Side-chain replacements in a minibinder for EspA

The target was the secretion protein EspA from Pseudomonas, possibly just one domain of it.

Target sequence: MDPIVNKFTPVNSLGGVQPTPQSIVNSQSMFSNGLQTMQNIMLQLTQSGNDLFAQMNKKSEIARDAQEKANLVEGVMAKLDKPESKGELPPSVIDYMKANNILVDGKTIDEFMEGKGGKLDKGDLMMVKSSLETVAGRATDFNQQSQLKLQQVMQNYSTSNQLTQSMQSMLAEMTKGTASAIR

Starting binder sequence: PKTLKEQIKEKPPEIVKNAIDVEREAATTKDPDEKARLRKLASYLTIMIELMAVALKLVDEIDDLEEAINQ

The two are predicted to dock like this:
Amino acid sequence: MDPIVNKFTPVNSLGGVQPTPQSIVNSQSMFSNGLQTMQNIMLQLTQSGNDLFAQMNKKSEIARDAQEKANLVEGVMAKLDKPESKGELPPSVIDYMKANNILVDGKTIDEFMEGKGGKLDKGDLMMVKSSLETVAGRATDFNQQSQLKLQQVMQNYSTSNQLTQSMQSMLAEMTKGTASAIR
Amino acid sequence: PKTLKEQIKEKPPEIVKNAIDVEREAATTKDPDEKARLRKLASYLTIMIELMAVALKLVDEIDDLEEAINQ
């Protein structure tokens, strides 16, 4: 009596372990390597995105601080009684302009004050105030435009990160199918 | 060590070649369960390629913003 091979019986259940085809093993290895690459990329993009948000927050602080320093200069100007009167820049304004590389008439604040004996007339004080107000306005405009663009980028990042996290489940499905084929 | 952009640019061509090879094997595979498994594998490789393309675009956009901030 001859045994009859049942067409509904899977080949891998008929008497042994079926070797996994080389193309499947290669593809699982490549998917696993690609998953690791994507995880490293997503991690670096997260840090780059957070650093960019921190830099933009610093620019928002510069805009507020520049306007506050401009107000201090206005305060010095307001105390000048006569057209020939002179006033000192507060050290905090000078330090702020040096720390942030804020130019007056194309010069560093040190260069602008050179030869003026540590005091500025009302016209020179106005030039310092105007430079600070320009910095504040430019930082505000730049920051608004940059925030909108970065929010759009981070939406695409969030979607990609979610899909990257789901790729581990895809690898598990691939590996489960291989283990079944071997058995 | 390779930059992030270099890593993203190098992987897709290799994965595309592998996905094509898997699809060719699926076309000549007669067992319907094995054929379906191979096609699913190719679709997952395709998803990975698409995600790497999005990541490259994101790297470029972040680099552009970083340059604009630092001037």

All the structures and outcomes here were computed, and none was measured in an assay.

We began with I15K, in the binder's first helix, and the prediction was a loss of affinity. The isoleucine had rested against target M30. With lysine there, the model could not place the binder with any confidence, so we had no new contacts to read. Presumably a charge was a poor match for that nonpolar patch. The starting design remained the current lead.

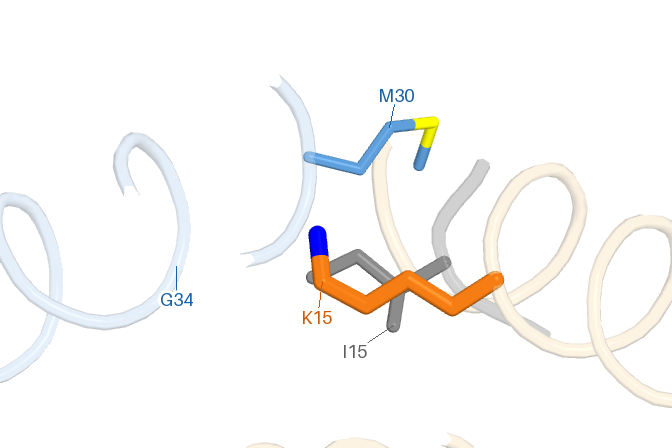
I15K near target M30 and G34, with the old side chain in gray, the new one in orange and target residues in blue. The close-ups each come from a single predicted structure, whose polar contacts are dashed; the text goes by what most predictions agree on, which may be fewer bonds.

The next candidate, L51Q in the second helix, was predicted to be a far better binder. Leucine had lain against target L163 and M167. Glutamine instead met target M38 and T159 and hydrogen-bonded to N156. The binder shifted, bringing its L4 and K5 onto target N40, L43 and Q44 while giving up some other first-helix contacts. An amide can bond in ways leucine cannot, and this may have favored the new placement. This candidate became the current lead.

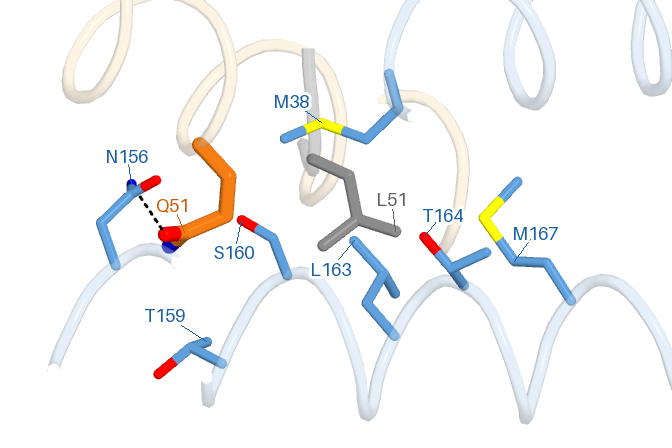
L51Q among target M38, N156, T159, S160, L163 and M167.

Introducing K40E, in the second helix, was expected to leave binding about where it was. Lysine and glutamate both leaned on target M170, which suggests that this contact depended on the carbon stem of the side chain more than on its charge. We kept the lysine.

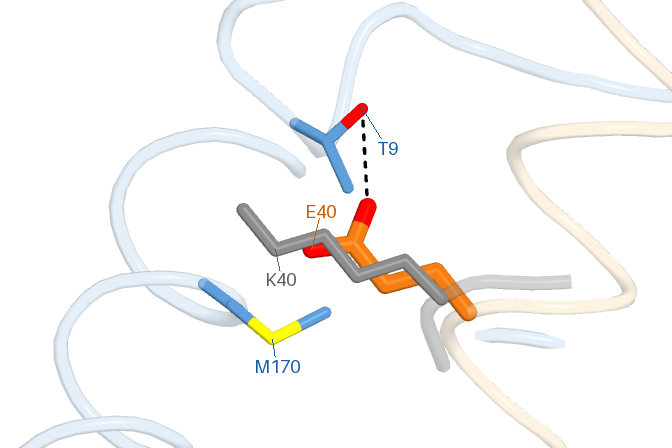
K40E with target T9 and M170.

The E25S candidate, changed in the first helix, was much like the current lead in predicted binding. Glutamate had hydrogen-bonded to target S23, whereas the shorter serine found no lasting partner. Meanwhile binder Q51 rearranged its bonds around target N156 and S160. Either the bond to S23 was worth little or that rearrangement made up for it. E25 stayed.

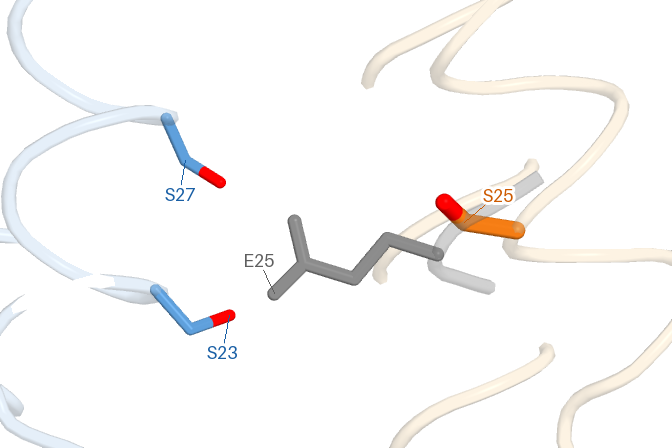
E25S beside target S23 and S27.

For I47M, in the second helix, the computed comparison with the current lead came out flat. Methionine touched target L163 just as isoleucine had, and binder V54 picked up a contact with target N156. One nonpolar side chain apparently served as well as the other, and the replacement was not kept.

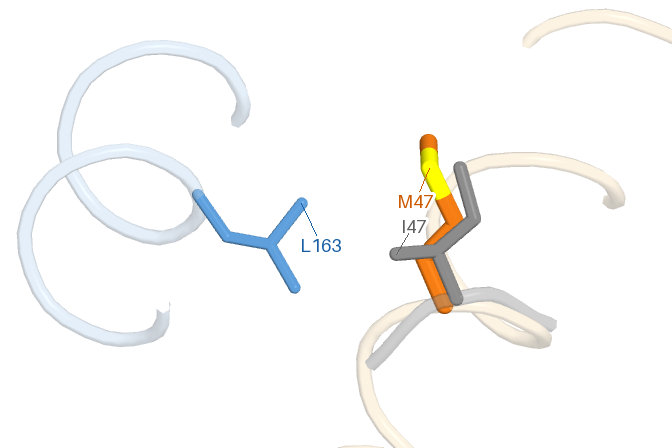
I47M next to target L163.

Our model suggested that Q51S hindered recognition of the target. Glutamine's hydrogen bonds to target N156 disappeared, along with its packing on M38 and T159, and serine touched only M167. The binder moved, regaining some first-helix contacts of the starting design. Polarity alone was evidently not enough, and the position seemed to need glutamine's reach as well. Q51 was retained.

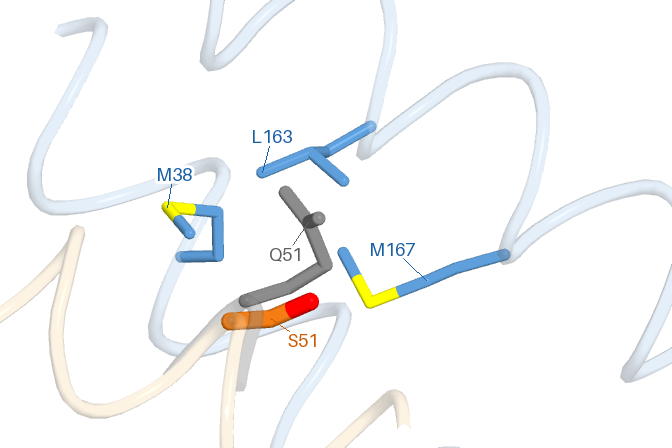
Q51S with target M38, L163 and M167, the old binder superimposed on the new pose.

With A55M, one turn along the same helix, came a predicted gain in affinity. Alanine had only grazed target I41, L45 and N156. Methionine settled against target I41, M42, L45 and S160, and binder Q51 gained a hydrogen bond to that same serine. The likely explanation is that a long, flexible side chain filled a largely hydrophobic space that a methyl group had left open. This became the current lead, carrying both L51Q and A55M.

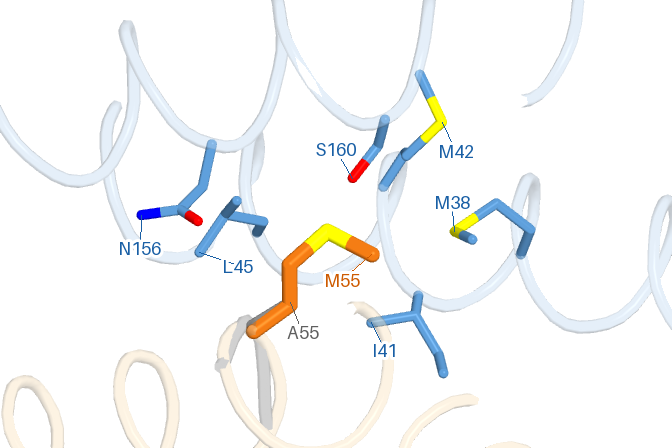
A55M among target M38, I41, M42, L45, N156 and S160.

E66F, near the end of the second helix, was probably a neutral change, going by the prediction. Glutamate had packed against target L52 and hydrogen-bonded to its backbone. Phenylalanine gave up the bond but spread across target D51, L52 and Q55. The wider contact may simply have offset the lost bond, and we stayed with glutamate.

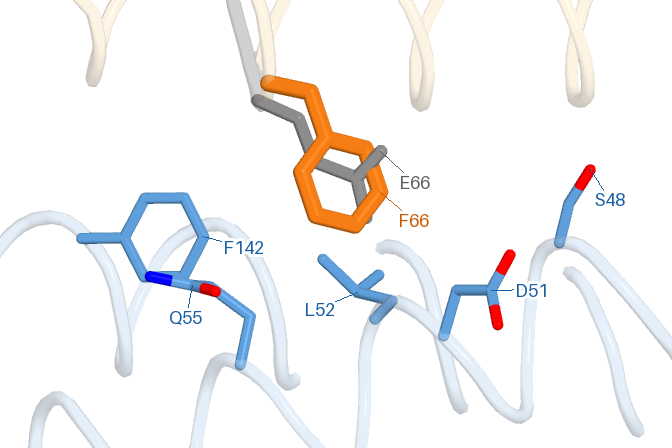
E66F with target D51, L52, Q55 and F142.

Introducing M52N, in the middle of the second helix, was predicted to lower binding sharply. Methionine had covered target G34, T37, M38 and I41, while asparagine only brushed I41 and Q44. The pose changed, and binder M48 lost its contacts with target G34 and M167. A short, polar side chain probably could not supply the fitted nonpolar surface this stretch required. The current lead stood.

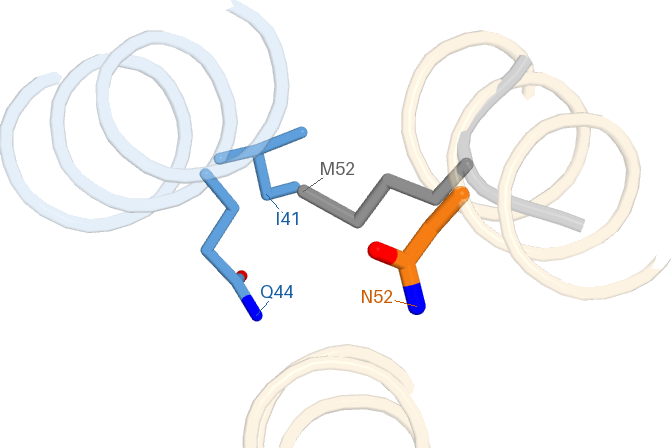
M52N near target I41 and Q44, with the old binder overlaid on the new pose.

The K5V candidate, changed near the start of the first helix, was a much weaker binder than the current lead in the model. Lysine had lain along target Q44, but valine made just a glancing contact with S48. The binder shifted, and its L4 and I8 lost contacts with target N40, I41 and Q44. Valine is short, branches close to the backbone and is less at home in a helix, any of which could have unsettled this end. It was set aside.

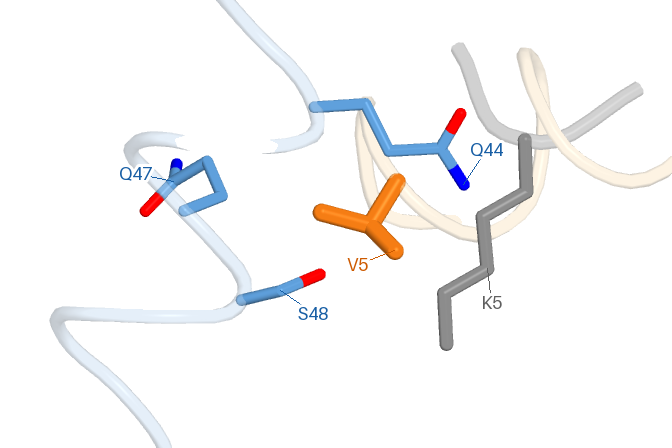
K5V with target Q44, Q47 and S48.

When I47V was computed against the current lead, the outcome was essentially level. Valine, one carbon smaller than isoleucine, still reached target L163. Taken with the methionine result, this suggested a position that accepts nonpolar side chains of several sizes. I47 remained.

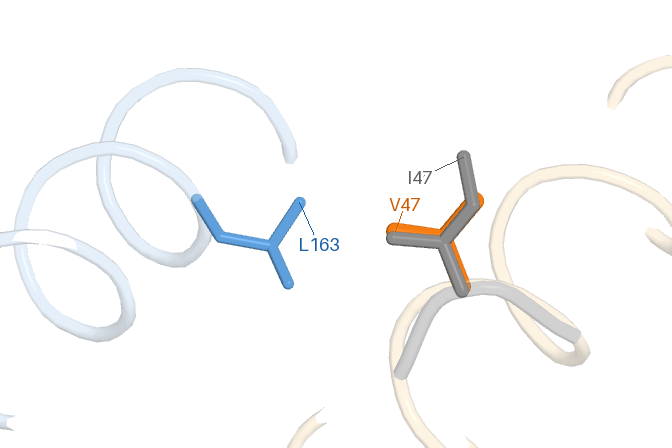
I47V beside target L163.

According to our model, M52Y impaired recognition of the target. Tyrosine kept methionine's contacts with target T37 and M38 and hydrogen-bonded to the backbone of G34, but it no longer packed on I41. The pose shifted, and binder L4, K5 and I8 each lost a contact. The predicted cost was smaller than with asparagine, yet both results suggested that methionine's flexible, nonpolar shape was hard to imitate here. We kept M52.

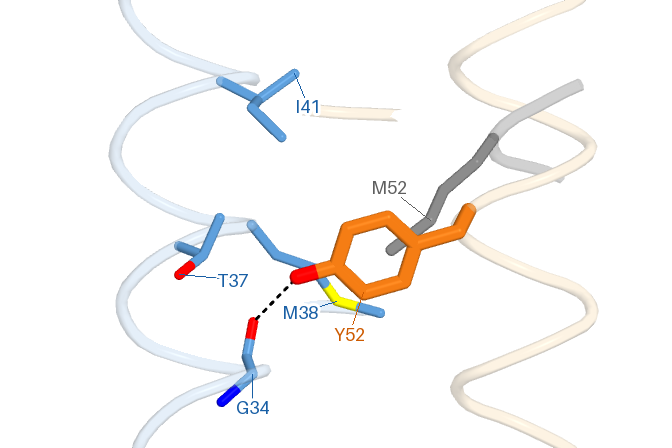
M52Y against target G34, T37, M38 and I41.

For L65H, late in the second helix, the predicted affinity fell steeply. Leucine had nestled against target F142, Q145 and S146, and histidine held on to Q145 alone. The change in pose reached the far end of the interface, where binder L4 and K5 left target Q44. A flat, polar ring was probably a poor substitute for leucine beside the target's phenylalanine. The current lead was unchanged.

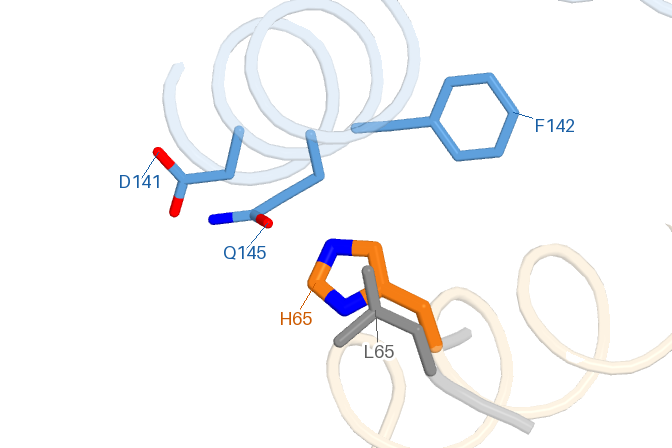
L65H with target D141, F142 and Q145, the old binder laid over the new pose.

R37Q, early in the second helix, was probably a better binder, by the model's estimate. Arginine had no consistent partner on the target, whereas glutamine packed against M174. The binder's first helix gained too, with hydrogen bonds from its K5 backbone to target Q44 and from its E14 to target N33. A shorter, uncharged side chain may have sat more comfortably beside methionine, though that does not readily explain the distant gains. This candidate became the current lead, adding R37Q to L51Q and A55M.

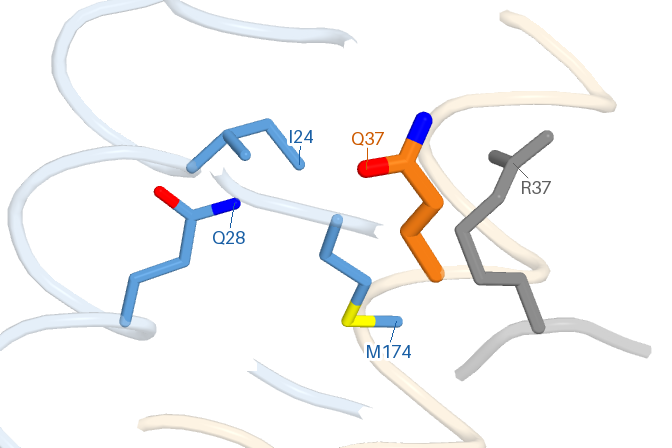
R37Q near target I24, Q28 and M174.

Introducing K5I was expected to weaken binding greatly. Lysine had both packed on target Q44 and made a backbone hydrogen bond with it, while isoleucine scarcely reached that residue. Binder L4 and I8 also lost contact with target N40. Like valine, isoleucine branches close to the backbone, so both results pointed toward a need for lysine's long, flexible chain, although its charge might also have mattered. K5 stayed.

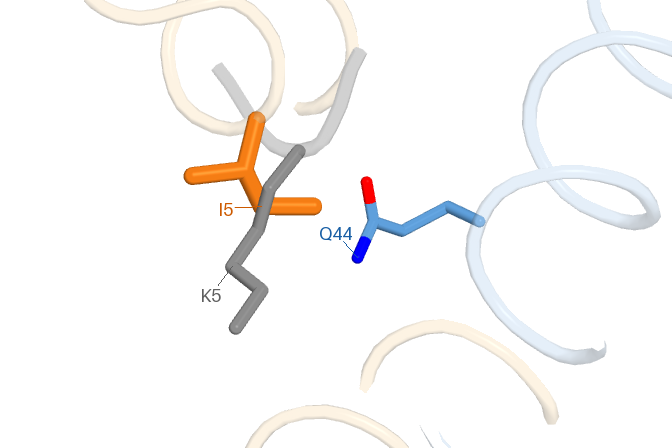
K5I next to target Q44.

The E61S candidate, changed in the second helix, was modelled as a far weaker binder than the current lead. Glutamate had packed against target K149 and formed a salt bridge with it. In a shifted pose, serine touched target Q152 and V153 and hydrogen-bonded to N156, while binder L4 and K5 lost contacts. The charge pair may have helped hold the helices in register, something the new bond apparently could not do. The replacement was dropped.

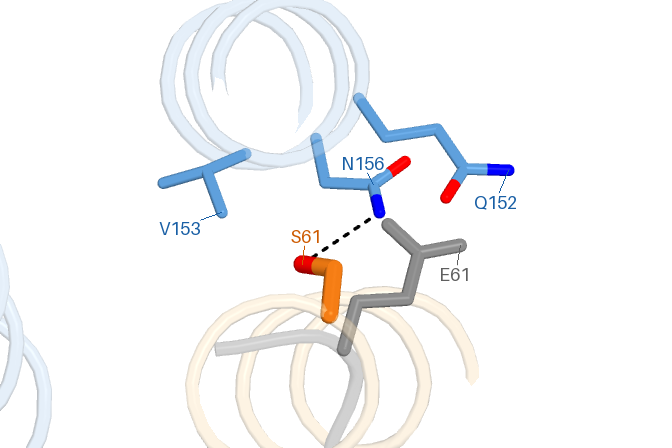
E61S with target Q152, V153 and N156, the old binder superimposed on the new pose.

The best design overall therefore carried R37Q, L51Q and A55M. It was predicted to bind far better than the starting design, and its interface was modelled with confidence.

Final binder sequence: PKTLKEQIKEKPPEIVKNAIDVEREAATTKDPDEKAQLRKLASYLTIMIEQMAVMLKLVDEIDDLEEAINQ

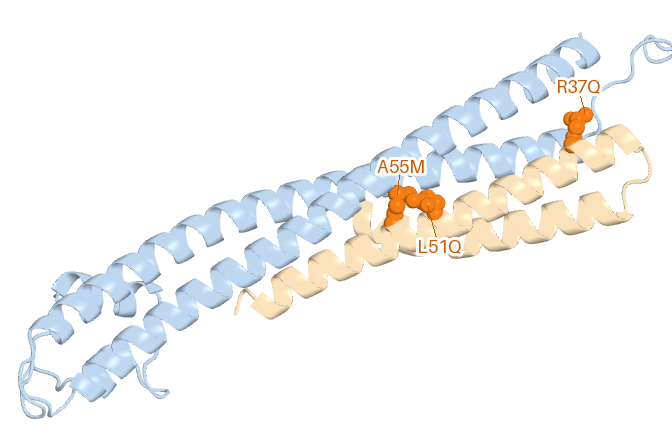
The whole final complex, with the target in pale blue, the binder in pale orange and the side chains that differ from the start as orange spheres.

So what did this target want from a binder? The predictions favored flexible, nonpolar side chains in the middle of the second helix, with methionine at binder positions 52 and 55 covering the target's surface from G34 to L45. Beside them, they favored glutamine at 51, long and polar enough to bond with target N156 and S160. Further along, they preferred glutamate at 61 opposite target K149 and leucine at 65 against target F142, and in the other direction an uncharged glutamine at 37 against target M174. On the binder's first helix, they favored lysine at 5 along target Q44 and a nonpolar isoleucine at 15.

Binder positions 25, 40, 47 and 66 tolerated the replacements tried, with no clear predicted benefit. The predictions argued against valine or isoleucine at 5, lysine at 15, serine at 51 or 61, asparagine or tyrosine at 52, and histidine at 65. Nor was a new hydrogen bond enough in itself: at 52 and 61, it did not make up for the packing or the charge pair that had been lost.